Nanobody variants against a methyltransferase type 11 domain-containing protein

The target was a methyltransferase type 11 domain-containing protein from Chromobacteriaceae.

Target sequence: MLSNSVATFSLYSDLYARFRPAYPEALYQWLLPQCSEYERAWDCATGNGQTAVRLGDSFARVDATDISSAQLGQAEAHNQVYYRECPAEVTPFDDASFDLITVSQALHWFHFPSFWPEVGRVLKPGGVFAAWGYHLCRVSPEVDRAAAILTSIIEPFWSSRCQILWDGYSTAGCPLPALETPELAIECDWTLEQYLGFLNTLSASKLCKQTLGEHVLDDASGRIARAWGDGEQPRRVGMPLSLLVARRPLS

Starting nanobody: QVQLVETGGGLVQPGGSLRLSCTASGYTVSEDMMNWVRQAPGKGLEWLSGITARGGEAYYVDSVKGRFTISRDNAKNTLYLQMNSLQPDDTAVYFCARVEYGMFDPSFGYWGQGTQVTVSS

All structures and binding verdicts here were predicted from modelled interfaces, not measured.

1. The first mutant changed R to F at position 54 and Y to W at position 59, both in CDR2. R54 had lain against target P156, W158 and W166, with a salt bridge to E155 and a hydrogen bond to Q163; Y59 had touched target F157, T211 and L212. Against the starting design, predicted binding came out worse, so the start remained the incumbent. No reliable pose emerged. Phenylalanine could not supply arginine's polar bonds, a plausible cost, though the larger tryptophan may also have hurt.

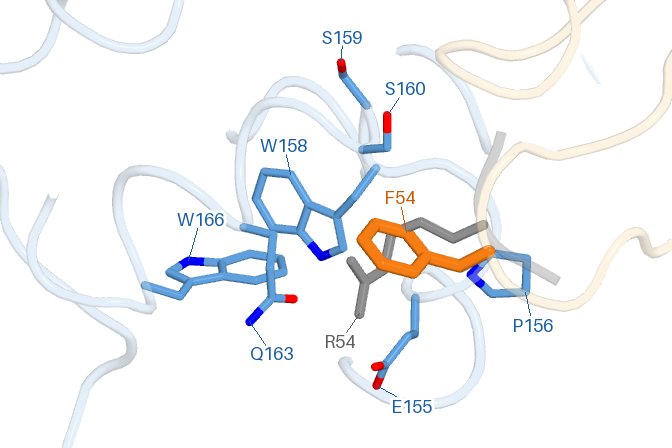
R to F at position 54 near target E155, Q163 and W166, with the old side chain gray, the new one orange and target residues blue. In every panel, a dashed line is a polar contact in that particular model; the text goes by what most predictions agree on, which may be fewer bonds.

2. Next came Y to R at position 59 and D to Q at position 105, in CDR3. Y59 had rested on the largely nonpolar patch around target F157, and D105 had formed a salt bridge with target K206. Basically, the pair pushed predicted binding downward and was dropped. The complex could not be modelled with confidence, but a charge on that nonpolar patch was one possible cause.

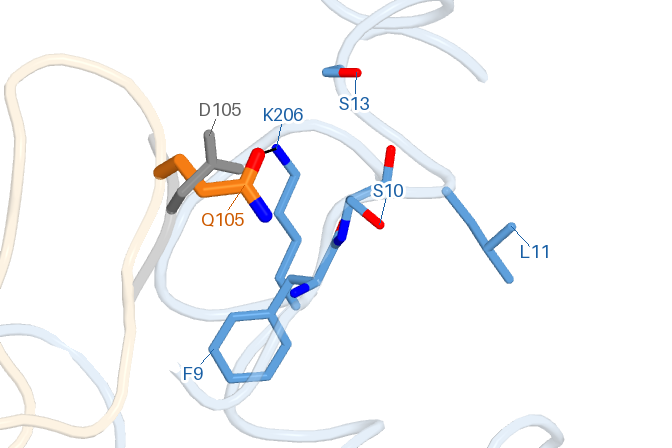
D to Q at position 105, with target F9, L11 and K206.

3. This mutant changed D to N at position 32, in CDR1, where the aspartate had hydrogen-bonded to target S159. With it introduced, the computed verdict was improvement, and it became the incumbent. N32 still bonded to S159, so the contacts did not explain the gain. Perhaps a neutral amide cost less to remove from water than a carboxylate.

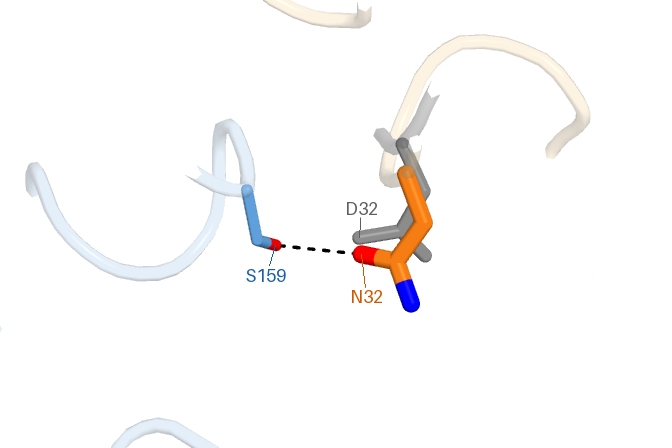
D to N at position 32, with target S159.

4. The same site then went from N to H at position 32, replacing the amide bonded to target S159. The variant was predicted to bind far worse, and N32 stayed. It yielded no dependable pose. The bulkier ring may have fitted poorly where both aspartate and asparagine could reach the serine.

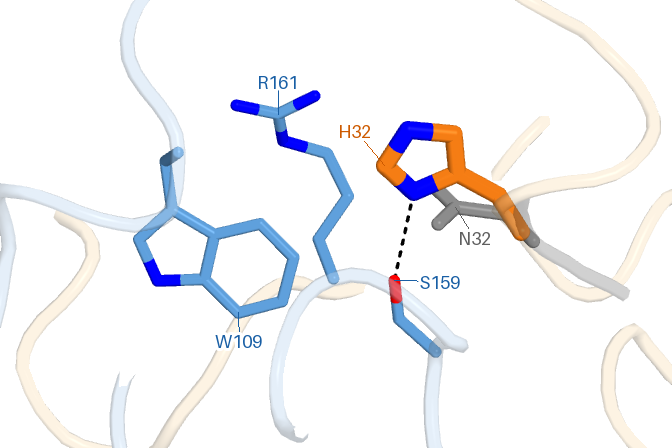
N to H at position 32, with target W109, S159 and R161.

5. In CDR3, the mutation was Y to V at position 101. The tyrosine had nestled among target W109, W158, S159 and L207 and hydrogen-bonded to the backbone of F157. With valine on the binder, expected binding was down against the incumbent, which stood. The binder's placement was uncertain, but valine presumably lacked the reach to fill this site, and it had no hydroxyl to offer.

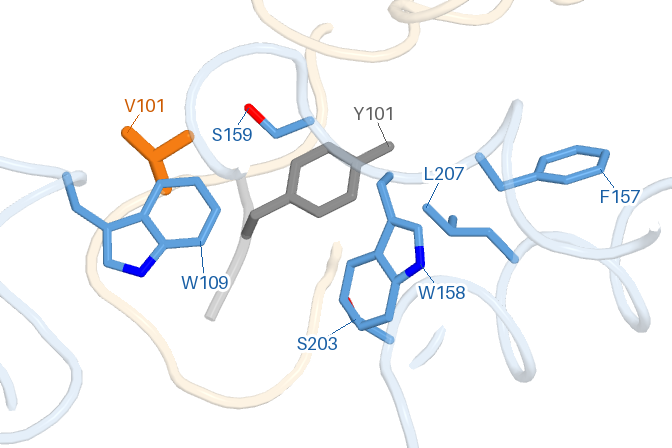
Y to V at position 101, laid onto the earlier design's pose, with target W109, F157 and L207.

6. Adjacent CDR3 residues changed together: D to Y at position 105 and P to V at position 106. D105 had paired with target K206, while P106 had touched target S203 and K206. Compared with the incumbent, the prediction read better, and both mutations were carried forward. Y105 only grazed those two target residues, and V106 leaned on S203. These sparser contacts did not account for the gain. Removing proline may have let the loop settle differently, but neither mutation was tested alone.

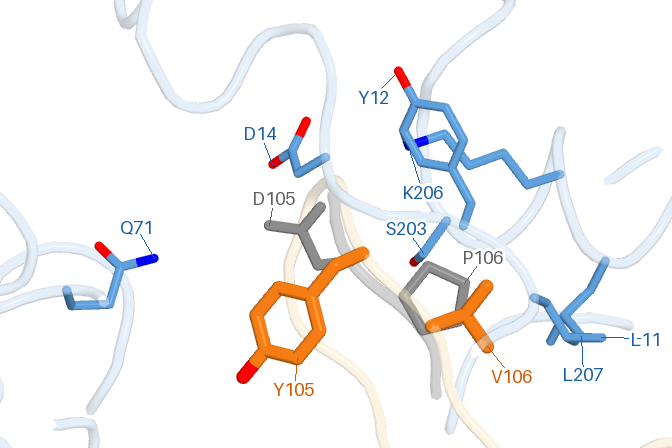
P to V at position 106 and D to Y at position 105, with target D14, S203 and K206.

7. Farther along CDR3 came F to N at position 108, whose ring had lain against target F9. In essence, this drove predicted binding far downward, and F108 was retained. N108 made no lasting contact with the target, and the binder adopted a different pose. The aromatic pairing had probably helped set its orientation, a job ill suited to a small polar amide.

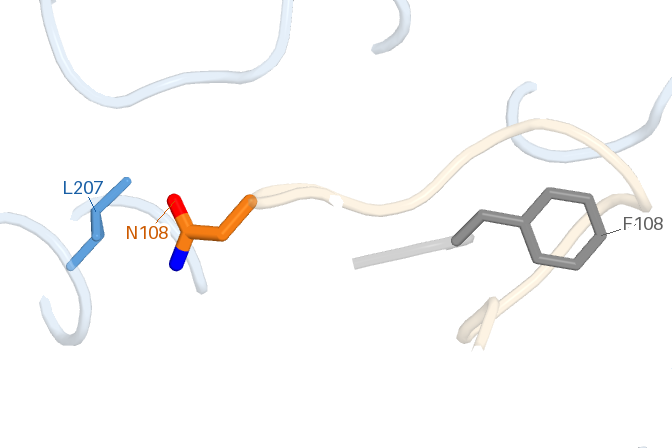
F to N at position 108, with the old binder laid onto the new pose and target L207 drawn.

8. This mutant combined G to Q at position 102 with F to L at position 108. The glycine backbone had hydrogen-bonded to target S203, and F108 had touched target F9. Once both were introduced, the modelled verdict was impairment, and neither was kept. L108 still met F9, but Q102 merely brushed target S68. Binder M103 also lost its backbone bond to target S203, and binder F104 its contact with target L202. A side chain at 102 may have distorted the loop, although the leucine could have contributed.

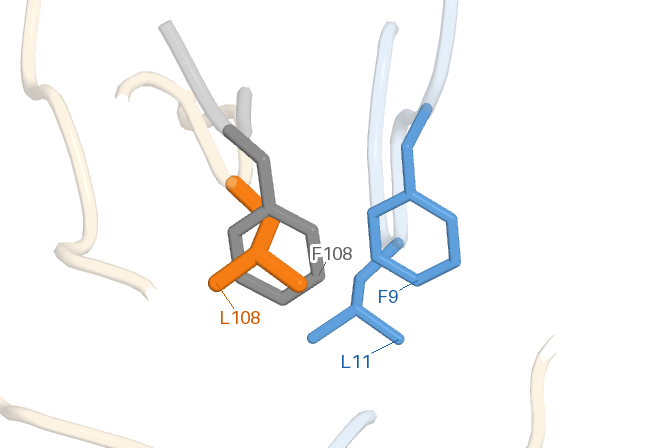
F to L at position 108, with target F9 and L11.

9. Here R to S at position 54 accompanied G to K at position 109. R54 had held its contacts around target E155 and Q163, now with a backbone-to-backbone bond to P156; G109 had had no stable target partner. The variant was expected to bind far worse and was set aside. No convincing pose was found. Serine was probably too short to replace arginine's network, while the lysine's share remained unknown.

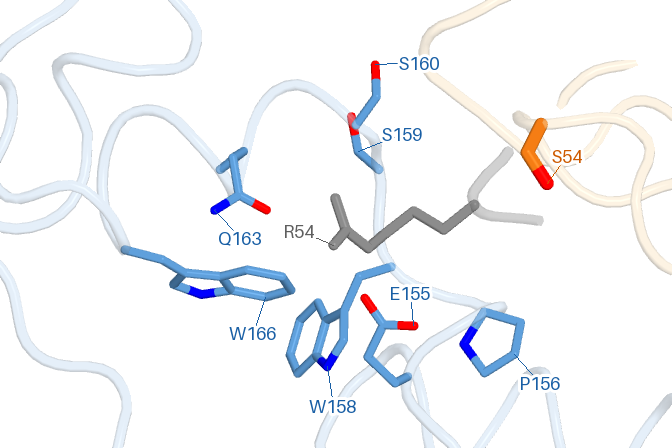
R to S at position 54, laid onto the earlier design's pose, with target E155, P156 and Q163.

10. The next pair was T to N at position 52, in CDR2, and Y to N at position 101. T52 had touched target P156 and F157, while Y101 had filled the site between target W109, F157 and L207. With these on the binder, computed binding fell far below the incumbent's, so both were discarded. The pose was unresolved. The amides likely offered too little nonpolar surface for this ring-rich region.

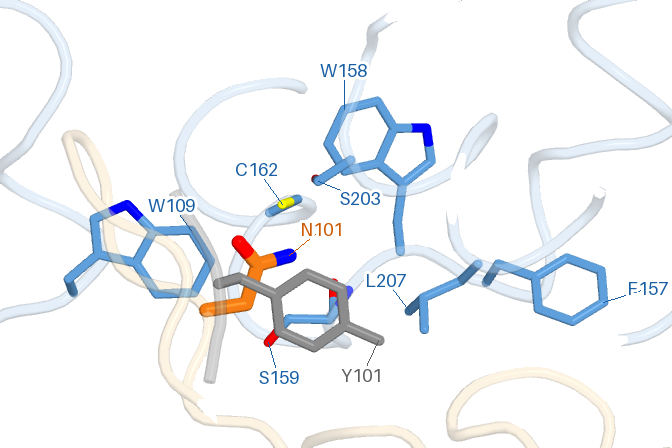
Y to N at position 101, laid onto the earlier design's pose, with target W109, F157 and W158.

11. Another mutant changed T to S at position 52 and G to Y at position 102. The threonine had contacted target P156 and F157, and the glycine backbone had bonded to target S203. Relative to the incumbent, the prediction was worse, and nothing was carried over. S52 kept P156 but lost F157, consistent with its missing methyl group, and Y102 found no consistent partner. Either loss could have mattered.

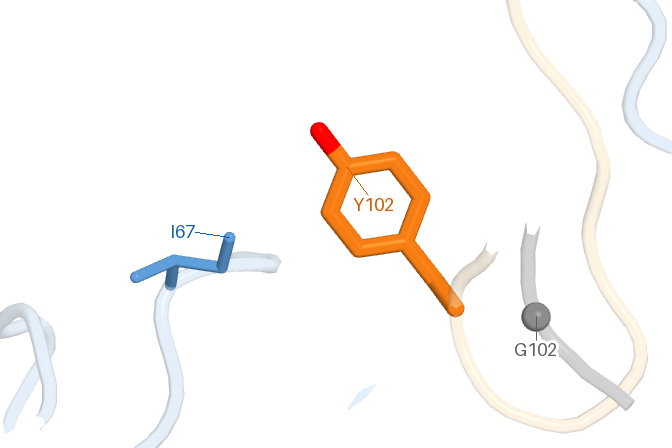
G to Y at position 102, with target I67.

12. Within CDR2, R to A at position 54 came with E to M at position 57. Both old residues had touched target P156, with the arginine also engaging E155, W158, Q163 and W166. Put simply, the pair sent predicted binding steeply downward, leaving the incumbent in place. There was no trustworthy pose to inspect. Every mutant lacking R54 had fared worse, which suggested the arginine mattered, though it was never changed alone.

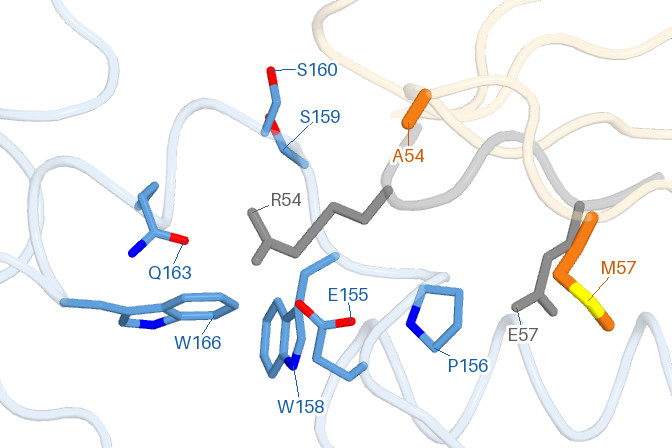
R to A at position 54 and E to M at position 57, laid onto the earlier design's pose, with target E155, P156 and W166.

13. Then came E to L at position 57 and Y to D at position 105. E57 had rested on target P156, and Y105 had skimmed target S203 and K206. With both introduced, the predicted verdict was improvement, giving a new incumbent. L57 kept the P156 contact, and binder framework Q113 gained one with target S3. The restored D105 sat near the like-charged target D14 instead of bridging to K206. That looked unfavorable, so leucine's nonpolar match to proline was a tempting explanation, but the mutations were not separated.

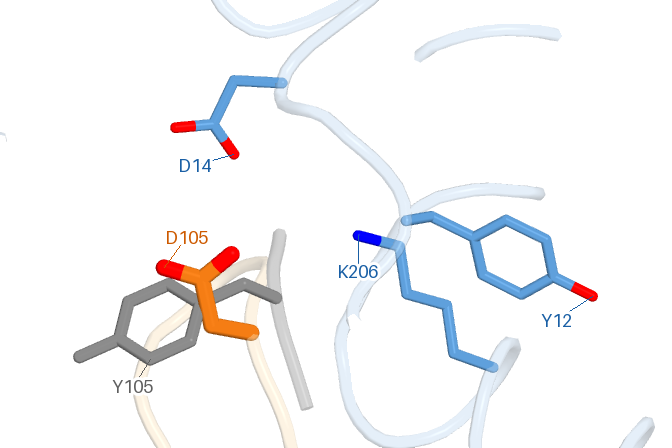
Y to D at position 105, with target Y12, D14 and K206.

14. This mutant paired E to Y at position 31, in CDR1, with F to N at position 104. E31 had made a salt bridge with target R161 and backbone bonds to S159 and S160; F104 had lain among target R20, F198, T201 and L202. The variant was predicted to bind worse and was not kept. Y31 traded the salt bridge for a hydrogen bond, and N104 retained only the backbone bond to target K206. Nearby, binder Y101 exchanged side-chain contacts with target F157 and W158 for S203, binder V106 gained K206, and binder G102 lost its S203 bond. Lost charge pairing and lost aromatic burial were both plausible causes.

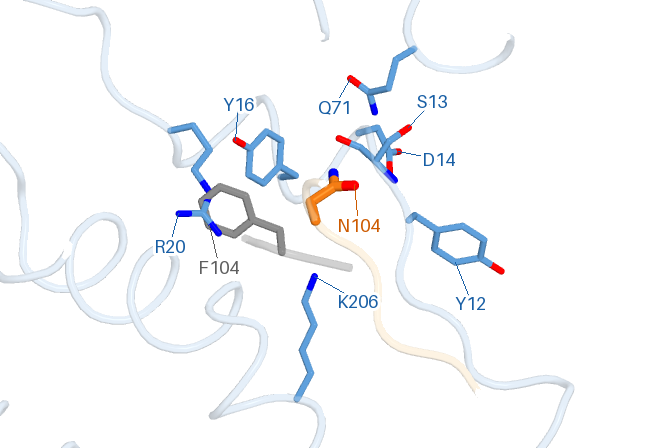
F to N at position 104, with target D14, R20 and K206.

The best design overall was mutant 13, carrying D to N at position 32, E to L at position 57 and P to V at position 106. It was predicted to bind far better than the start, with moderate confidence in its interface.

Final sequence: QVQLVETGGGLVQPGGSLRLSCTASGYTVSENMMNWVRQAPGKGLEWLSGITARGGLAYYVDSVKGRFTISRDNAKNTLYLQMNSLQPDDTAVYFCARVEYGMFDVSFGYWGQGTQVTVSS

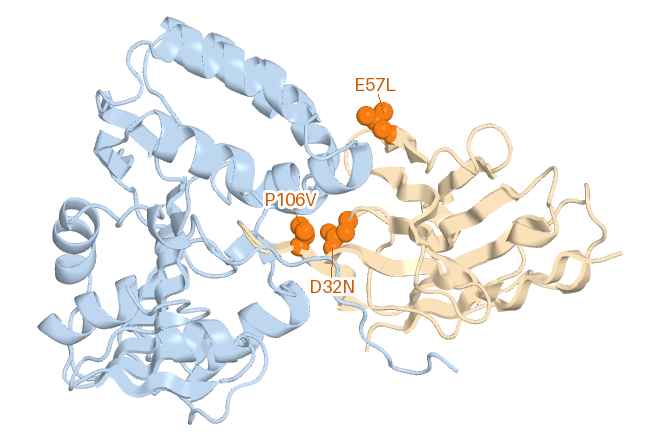
The whole final complex, with the target pale blue, the binder pale orange and side chains that differ from the start as orange spheres.

The predictions favored a binder that held the target's E155 to R161 stretch with a long cationic side chain at 54, tyrosine at 101 and a small neutral amide at 32, supported by E31, T52 and Y59. They also favored phenylalanine at binder 108 against target F9 and, on evidence from paired mutations only, glycine at 102, phenylalanine at 104 and aliphatic residues at 57 and 106. A salt bridge from binder 105 appeared dispensable. They argued against histidine at 32, adding a bulky side chain at 102, replacing R54, or swapping the CDR3 aromatics at 101, 104 and 108 for small residues.